Side-chain replacements in a minibinder against a MarR family regulator

The target was a DNA-binding transcriptional regulator of the MarR family, from Clostridia.

Target sequence: MAEVSGQKIAELFFDLRVNMSFWSKLHLEQVFSINGKGEEEKLTMQQFHFLLCIRDLGLDTVSKISNSLYLSKSSASLSIAKMEEKGFIQKQSPSKDDDGRKIYLRLTEKGESALKTTENSLMGITSGYFDSFAEEKKQALCHHLKAINQLILSGGTIK

Starting binder sequence: SSPAQTFFRDSLLADFEAFDLRERGAGEEEFERMLKKWDSVLRIFVEKHPEYRKKKEIFMFFLR

All structures were computed rather than measured, so every effect on binding should be read as a prediction.

1. With R9F, the predicted interaction with the target benefited greatly. Arg9, in the binder's first helix, had formed salt bridges with target Asp56 and Glu119, but lay against hydrophobic Phe48 and Leu52 and near positively charged Arg55. Phe9 gave up the salt bridges, still touched Phe48, Leu52 and Glu119, and reached target Leu122 and Met123. Binder Phe8 also met Met123. This site apparently rewarded nonpolar contact more than charge pairing, and the variant became the working design.

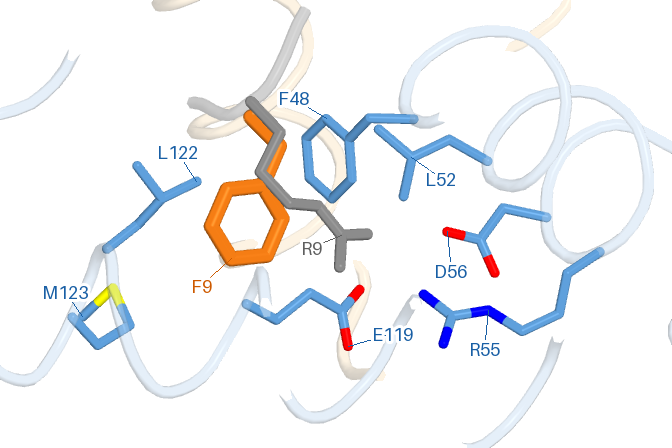
R9F is shown with the old side chain in gray, the new one in orange, and target residues including Phe48, Arg55, Leu122 and Met123 in blue. Throughout, dashed lines are the polar contacts of just the one model drawn; only those that persist from model to model count as bonds in the text.

2. The L13V variant roughly kept its predicted affinity. Like leucine, the smaller valine in the first helix touched target Met45, Phe48 and His49, which may explain why it was tolerated, although binder Phe9 lost contact with target Leu52. The working design retained Leu13.

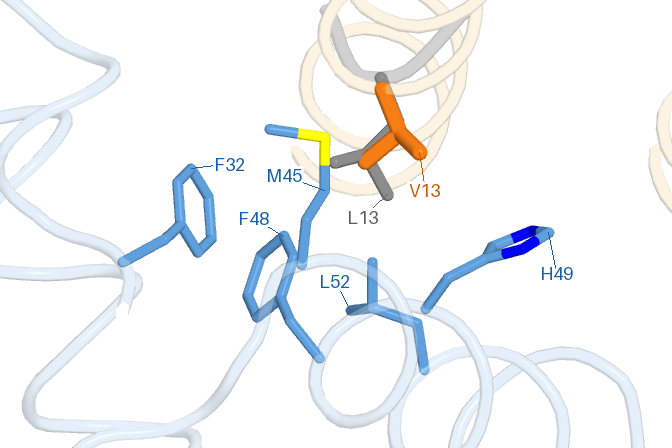
L13V is shown with target Met45, Phe48 and His49.

3. For S40F, modeled binding deteriorated sharply. Ser40, in the binder's second helix, had hydrogen-bonded to the backbone of target Ser68 and touched Tyr70. Phenylalanine rested against both but had no hydroxyl to supply the bond. That loss, the added bulk, or both probably accounted for the result, and Ser40 stayed.

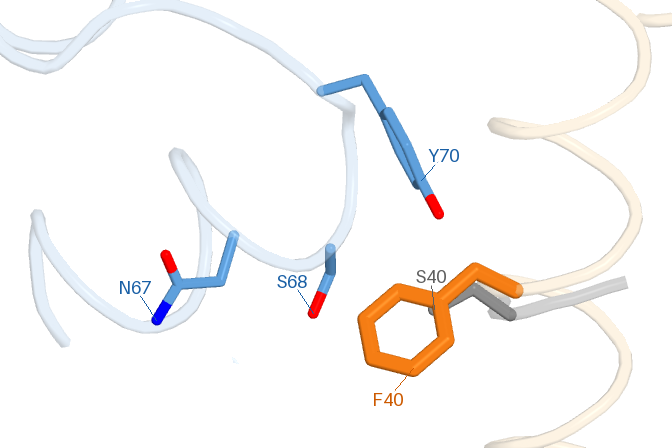
S40F is shown with target Asn67, Ser68 and Tyr70.

4. The computed interaction between the target and the K54D+K55N variant benefited. In the binder's third helix, Lys54 had hydrogen-bonded to the backbone of target Leu153, which Lys55 only grazed. Neither new residue made a lasting target contact, so the contacts did not explain the gain. Reduced positive charge may have helped, but neither replacement could be credited alone. Both entered the working design.

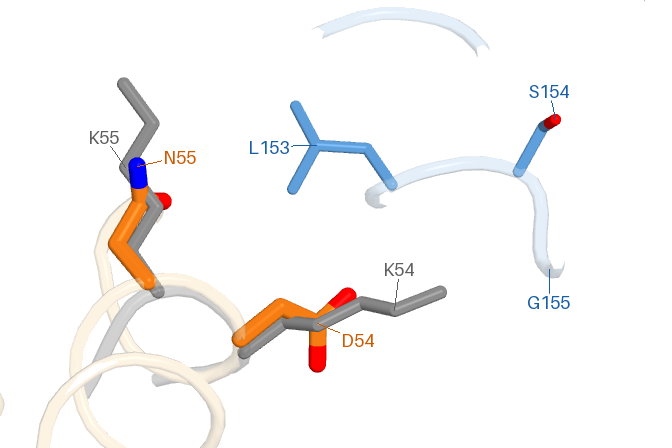
K54D+K55N is shown with target Leu153, Ser154 and Gly155.

5. The D54E variant was predicted to keep about the same affinity. Glutamate preserved the negative charge and, being one methylene longer, reached target Leu153, where aspartate had made no stable contact. The added contact brought no evident advantage, and Asp54 was retained.

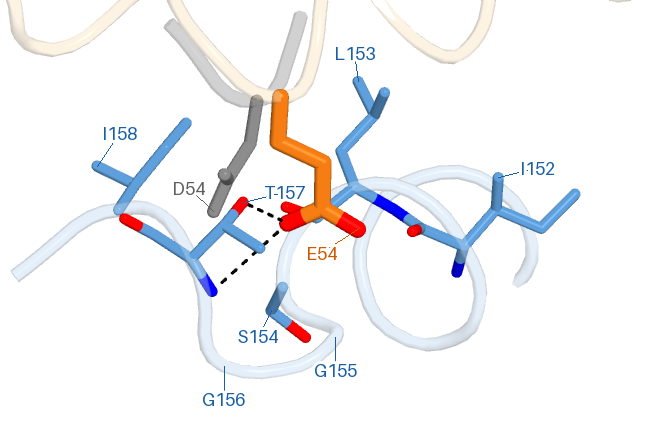
D54E is shown with the target segment from Ile152 to Ile158.

6. For K36R, predicted binding persisted essentially unchanged. Lysine and arginine both offer a long, positively charged side chain, and each lay against target Tyr70 from the binder's second helix. The working design kept Lys36.

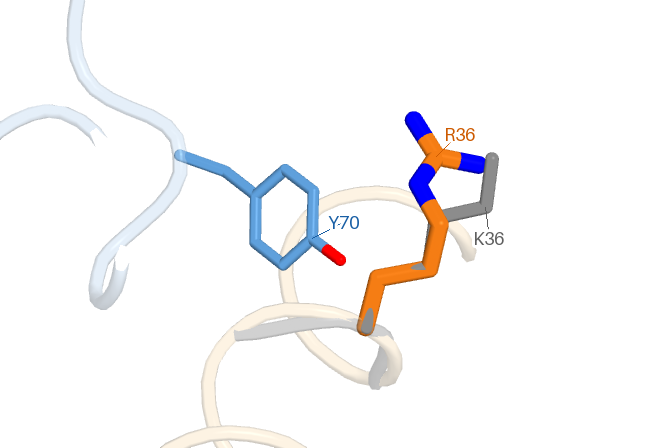
K36R is shown with target Tyr70.

7. The modeled interaction with the T6S+K37R variant was largely unaffected. In the first helix, serine preserved the hydrogen bond from binder Thr6 to target Asp56 but lost threonine's additional packing there. In the second, Arg37 touched target Leu69 as lysine had and added a hydrogen bond to its backbone. The replacements may have been individually neutral or may have offset each other; neither was adopted.

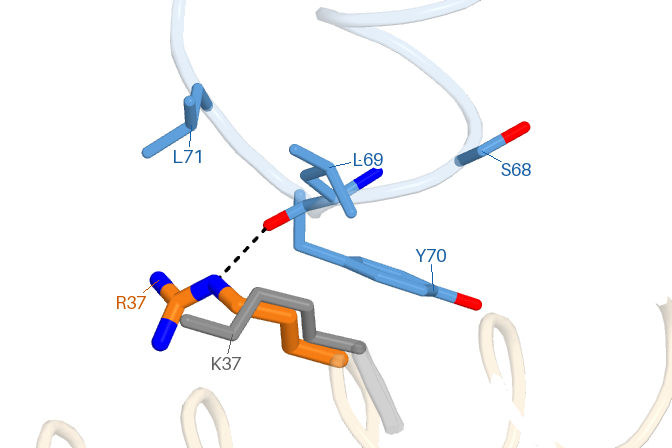
K37R is shown with target Ser68, Leu69, Tyr70 and Leu71.

8. The F62I variant approximately held its computed affinity. In the binder's third helix, isoleucine lay against target Phe13 and Arg17 just as phenylalanine had, and its backbone still hydrogen-bonded to Arg17. An aromatic ring seemed dispensable here, but with nothing gained, Phe62 remained.

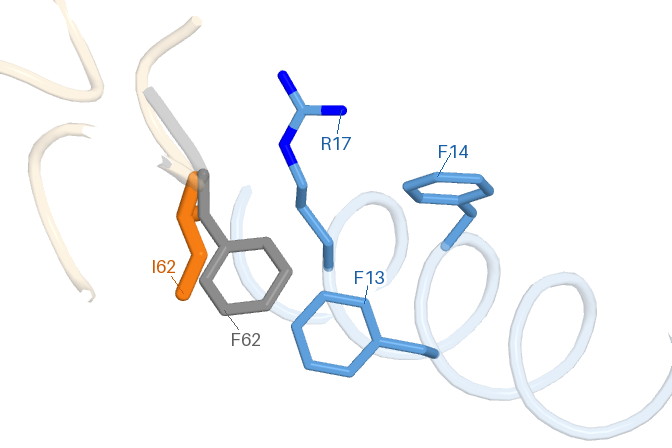
F62I is shown with target Phe13, Phe14 and Arg17.

9. For F19I, binding was expected to stay much the same. Binder Phe19, in the first helix, had rested on target Phe22 and Lys25. Isoleucine covered these and also Ser21, suggesting that a branched aliphatic group could stand in for the ring. The replacement was not carried forward.

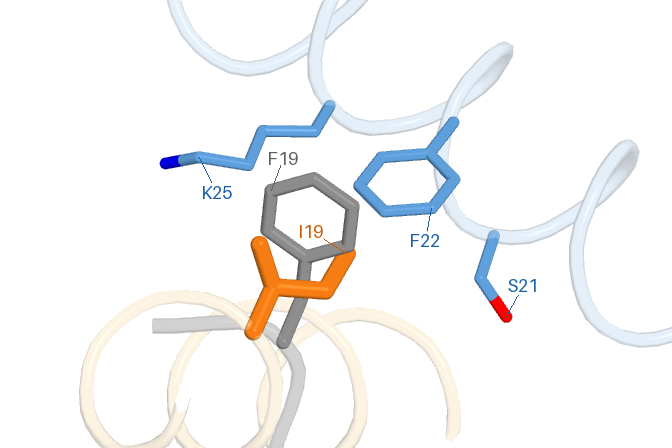
F19I is shown with target Ser21, Phe22 and Lys25.

10. The predicted interaction between the target and the D15W variant suffered. Asp15, in the binder's first helix, had hydrogen-bonded to target Ser21; tryptophan lost that bond and leaned against target Arg17 instead. New contacts from binder Phe61 and Arg64 did not compensate. The site probably suited a small polar group better than a bulky ring, and Asp15 stayed.

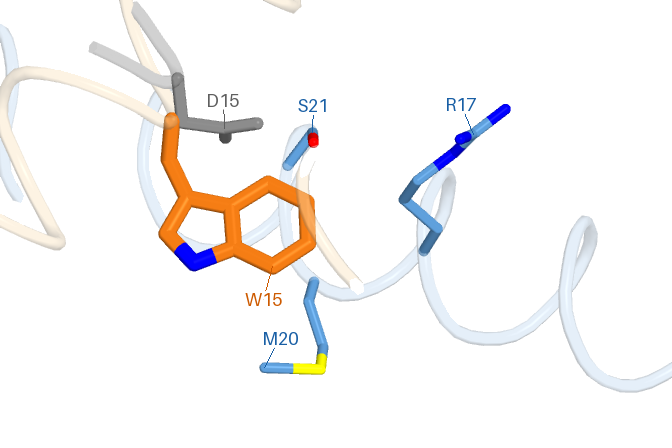
D15W is shown with target Arg17, Met20 and Ser21.

11. The L13W variant lost a great deal of predicted affinity. Tryptophan kept leucine's contacts with target Met45 and His49 but not with Phe48. Along the same helix, binder Phe8 and Phe9 parted from target Met123, and binder Phe16 from target Leu28. Since valine had been tolerated, the likely problem was size: an oversized side chain can disturb the fit of its neighbors. Leu13 was retained.

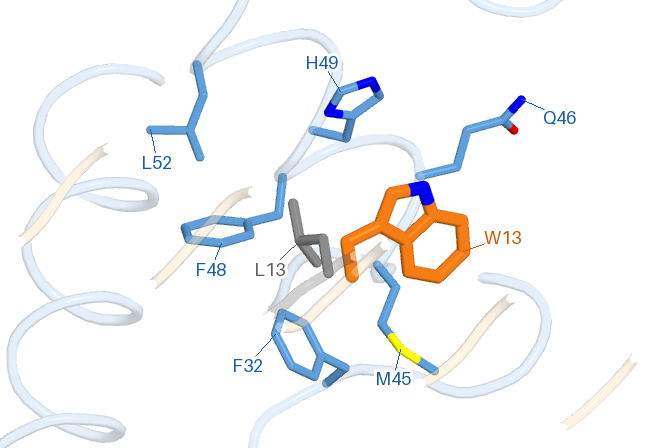
L13W is shown with target Met45, Phe48, His49 and Leu52.

12. For F16M+F19M, modeled binding persisted with little change. In the binder's first helix, Met16 preserved phenylalanine's contacts with target Ser24, Leu28, Glu29 and Met45 but lost Lys25. Binder Met19 still met target Phe22 and Lys25 and added Ser21, while nearby salt bridges rearranged. Flexible, nonpolar methionines apparently covered this surface about as well as the rings. The working design kept both phenylalanines.

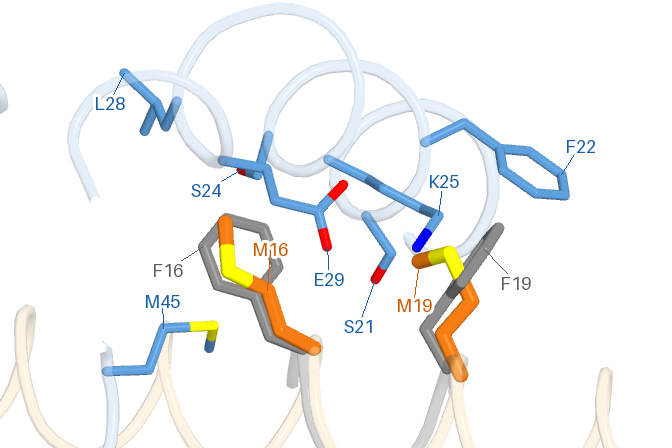
F16M+F19M is shown with target Phe22, Lys25, Leu28 and Met45.

13. With D10F, the computed interaction benefited. Asp10, in the binder's first helix, had only brushed target His49 and Leu52. Phenylalanine settled against both and extended to target Cys53 and Leu57. The gain plausibly came from covering a mostly hydrophobic patch that a short, charged side chain had left unused. D10F joined the working design.

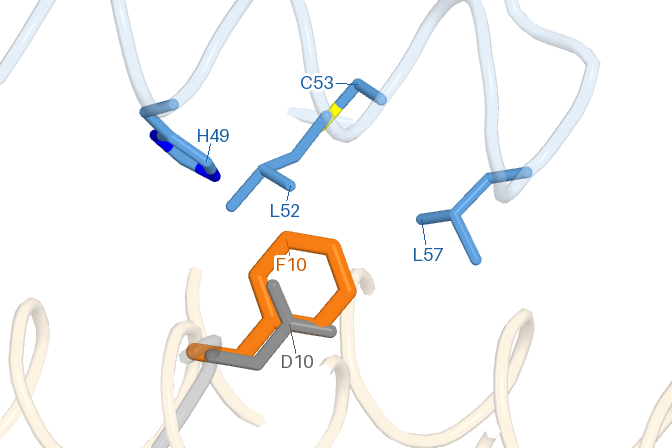
D10F is shown with target His49, Leu52, Cys53 and Leu57.

14. The F62Y variant kept a similar predicted affinity. Tyrosine maintained the third helix's contacts with target Phe13 and Arg17, including the backbone hydrogen bond. It gained a hydrogen bond to target Ser21 but lost contact with Phe14, in what appeared to be an even exchange. Phe62 stayed.

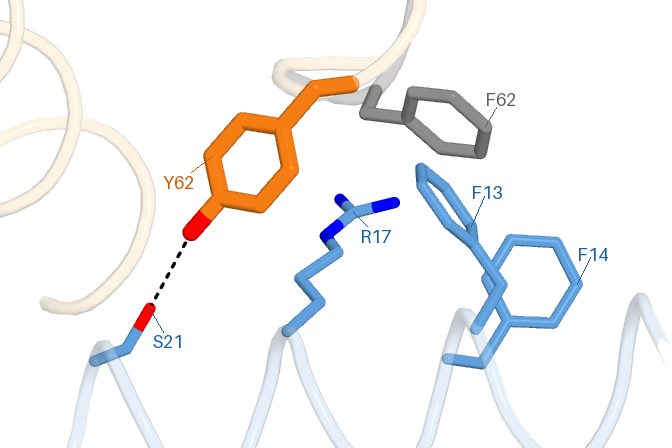
F62Y is shown with target Phe13, Phe14, Arg17 and Ser21.

15. For F19L+F62M, computed binding remained about level. Binder Leu19 still touched target Lys25 but no longer Phe22, and binder Met62 held on to target Phe13 and Arg17 but not Phe14. Both positions again seemed tolerant of different hydrophobic shapes. Neither replacement was adopted.

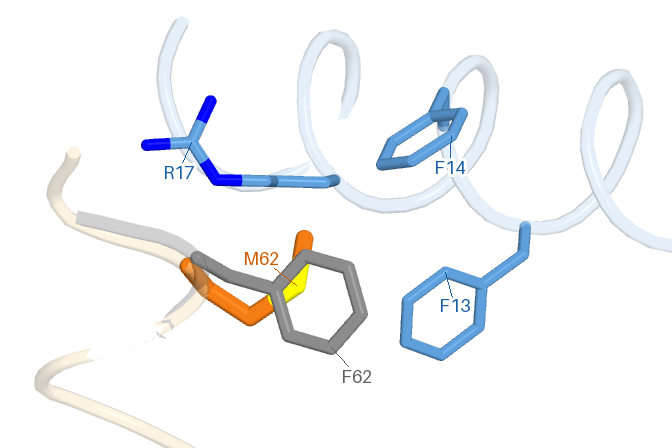
F62M is shown with target Phe13, Phe14 and Arg17.

16. The predicted interaction with the K36T variant was essentially unaffected. Short, neutral threonine touched target Tyr70 as lysine had. Together with K36R, this suggested that neither length nor positive charge was critical at this second-helix position. The working design was left unchanged.

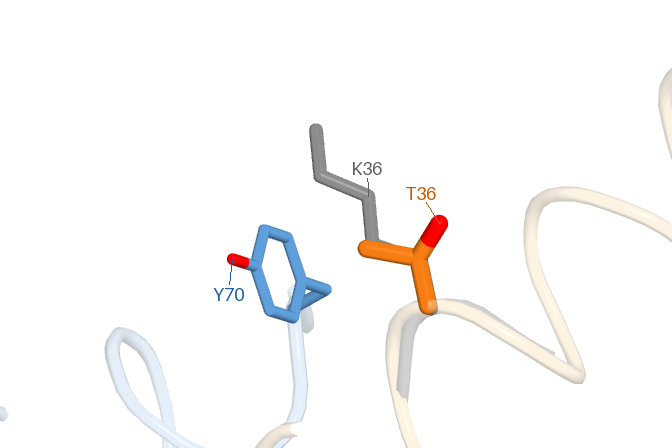
K36T is shown with target Tyr70.

17. The F9R+F10D variant, which restored the starting residues at these positions, lost predicted affinity heavily. Binder Arg9 regained its salt bridges with target Asp56 and Glu119, but again lay near Arg55 and failed to reach Leu122 and Met123. Binder Asp10 merely skimmed target His49, giving up Leu52, Cys53 and Leu57. Consistent with designs 1 and 13, the salt bridges appeared a poor substitute for hydrophobic coverage, and both phenylalanines were kept.

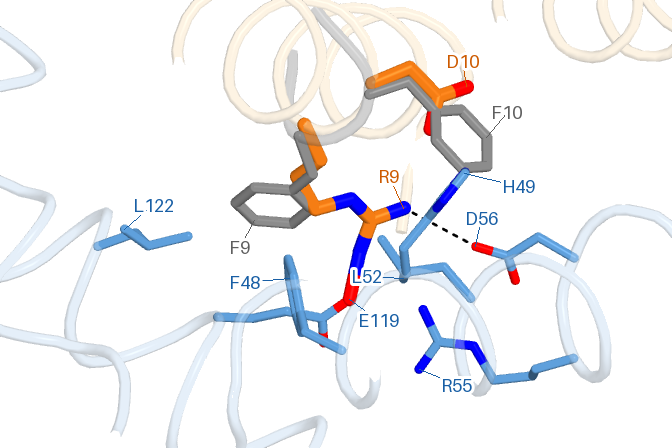
F9R+F10D is shown with target His49, Leu52, Arg55, Asp56 and Glu119.

The best design overall was design 13, carrying R9F+D10F+K54D+K55N. Its interface was modeled with confidence, and it was predicted to bind far better than the starting binder.

Final binder sequence: SSPAQTFFFFSLLADFEAFDLRERGAGEEEFERMLKKWDSVLRIFVEKHPEYRDNKEIFMFFLR

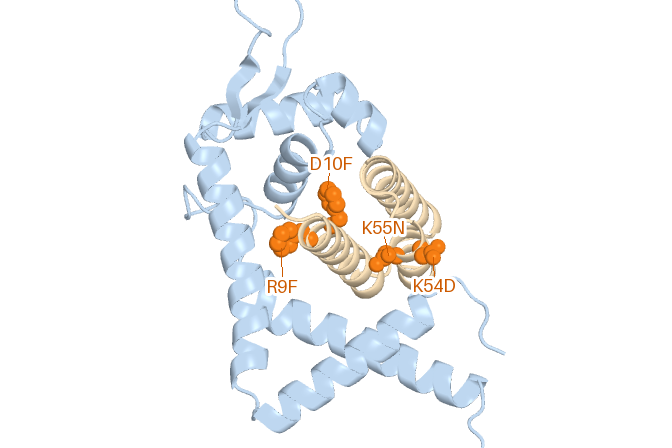
The final complex is shown with the target in pale blue, the binder in pale orange, and the side chains that differ from the start as orange spheres.

The predictions favored a broad hydrophobic face on the binder's first helix. Phenylalanine was preferred to the original charged residue both at position 9, facing target Phe48, Leu52, Leu122 and Met123, and at position 10, facing target His49, Leu52, Cys53 and Leu57. Position 13 suited a modest aliphatic side chain, either leucine or valine. Positions 16 and 19, along with 62 in the third helix, accepted other largely nonpolar side chains without gain.

Around this face, the models favored small hydrogen-bonding residues: binder Asp15 for target Ser21, and binder Ser40 for the backbone of target Ser68. They also preferred Asp54 with Asn55 to the original lysine pair, while position 36 was permissive. The changes to avoid were a return to Arg9 and Asp10, tryptophan at position 13 or 15, and phenylalanine at position 40. Added rings were predicted to help where they covered unused hydrophobic surface, and to hurt where they removed a hydrogen bond from a small polar residue or disturbed neighboring contacts.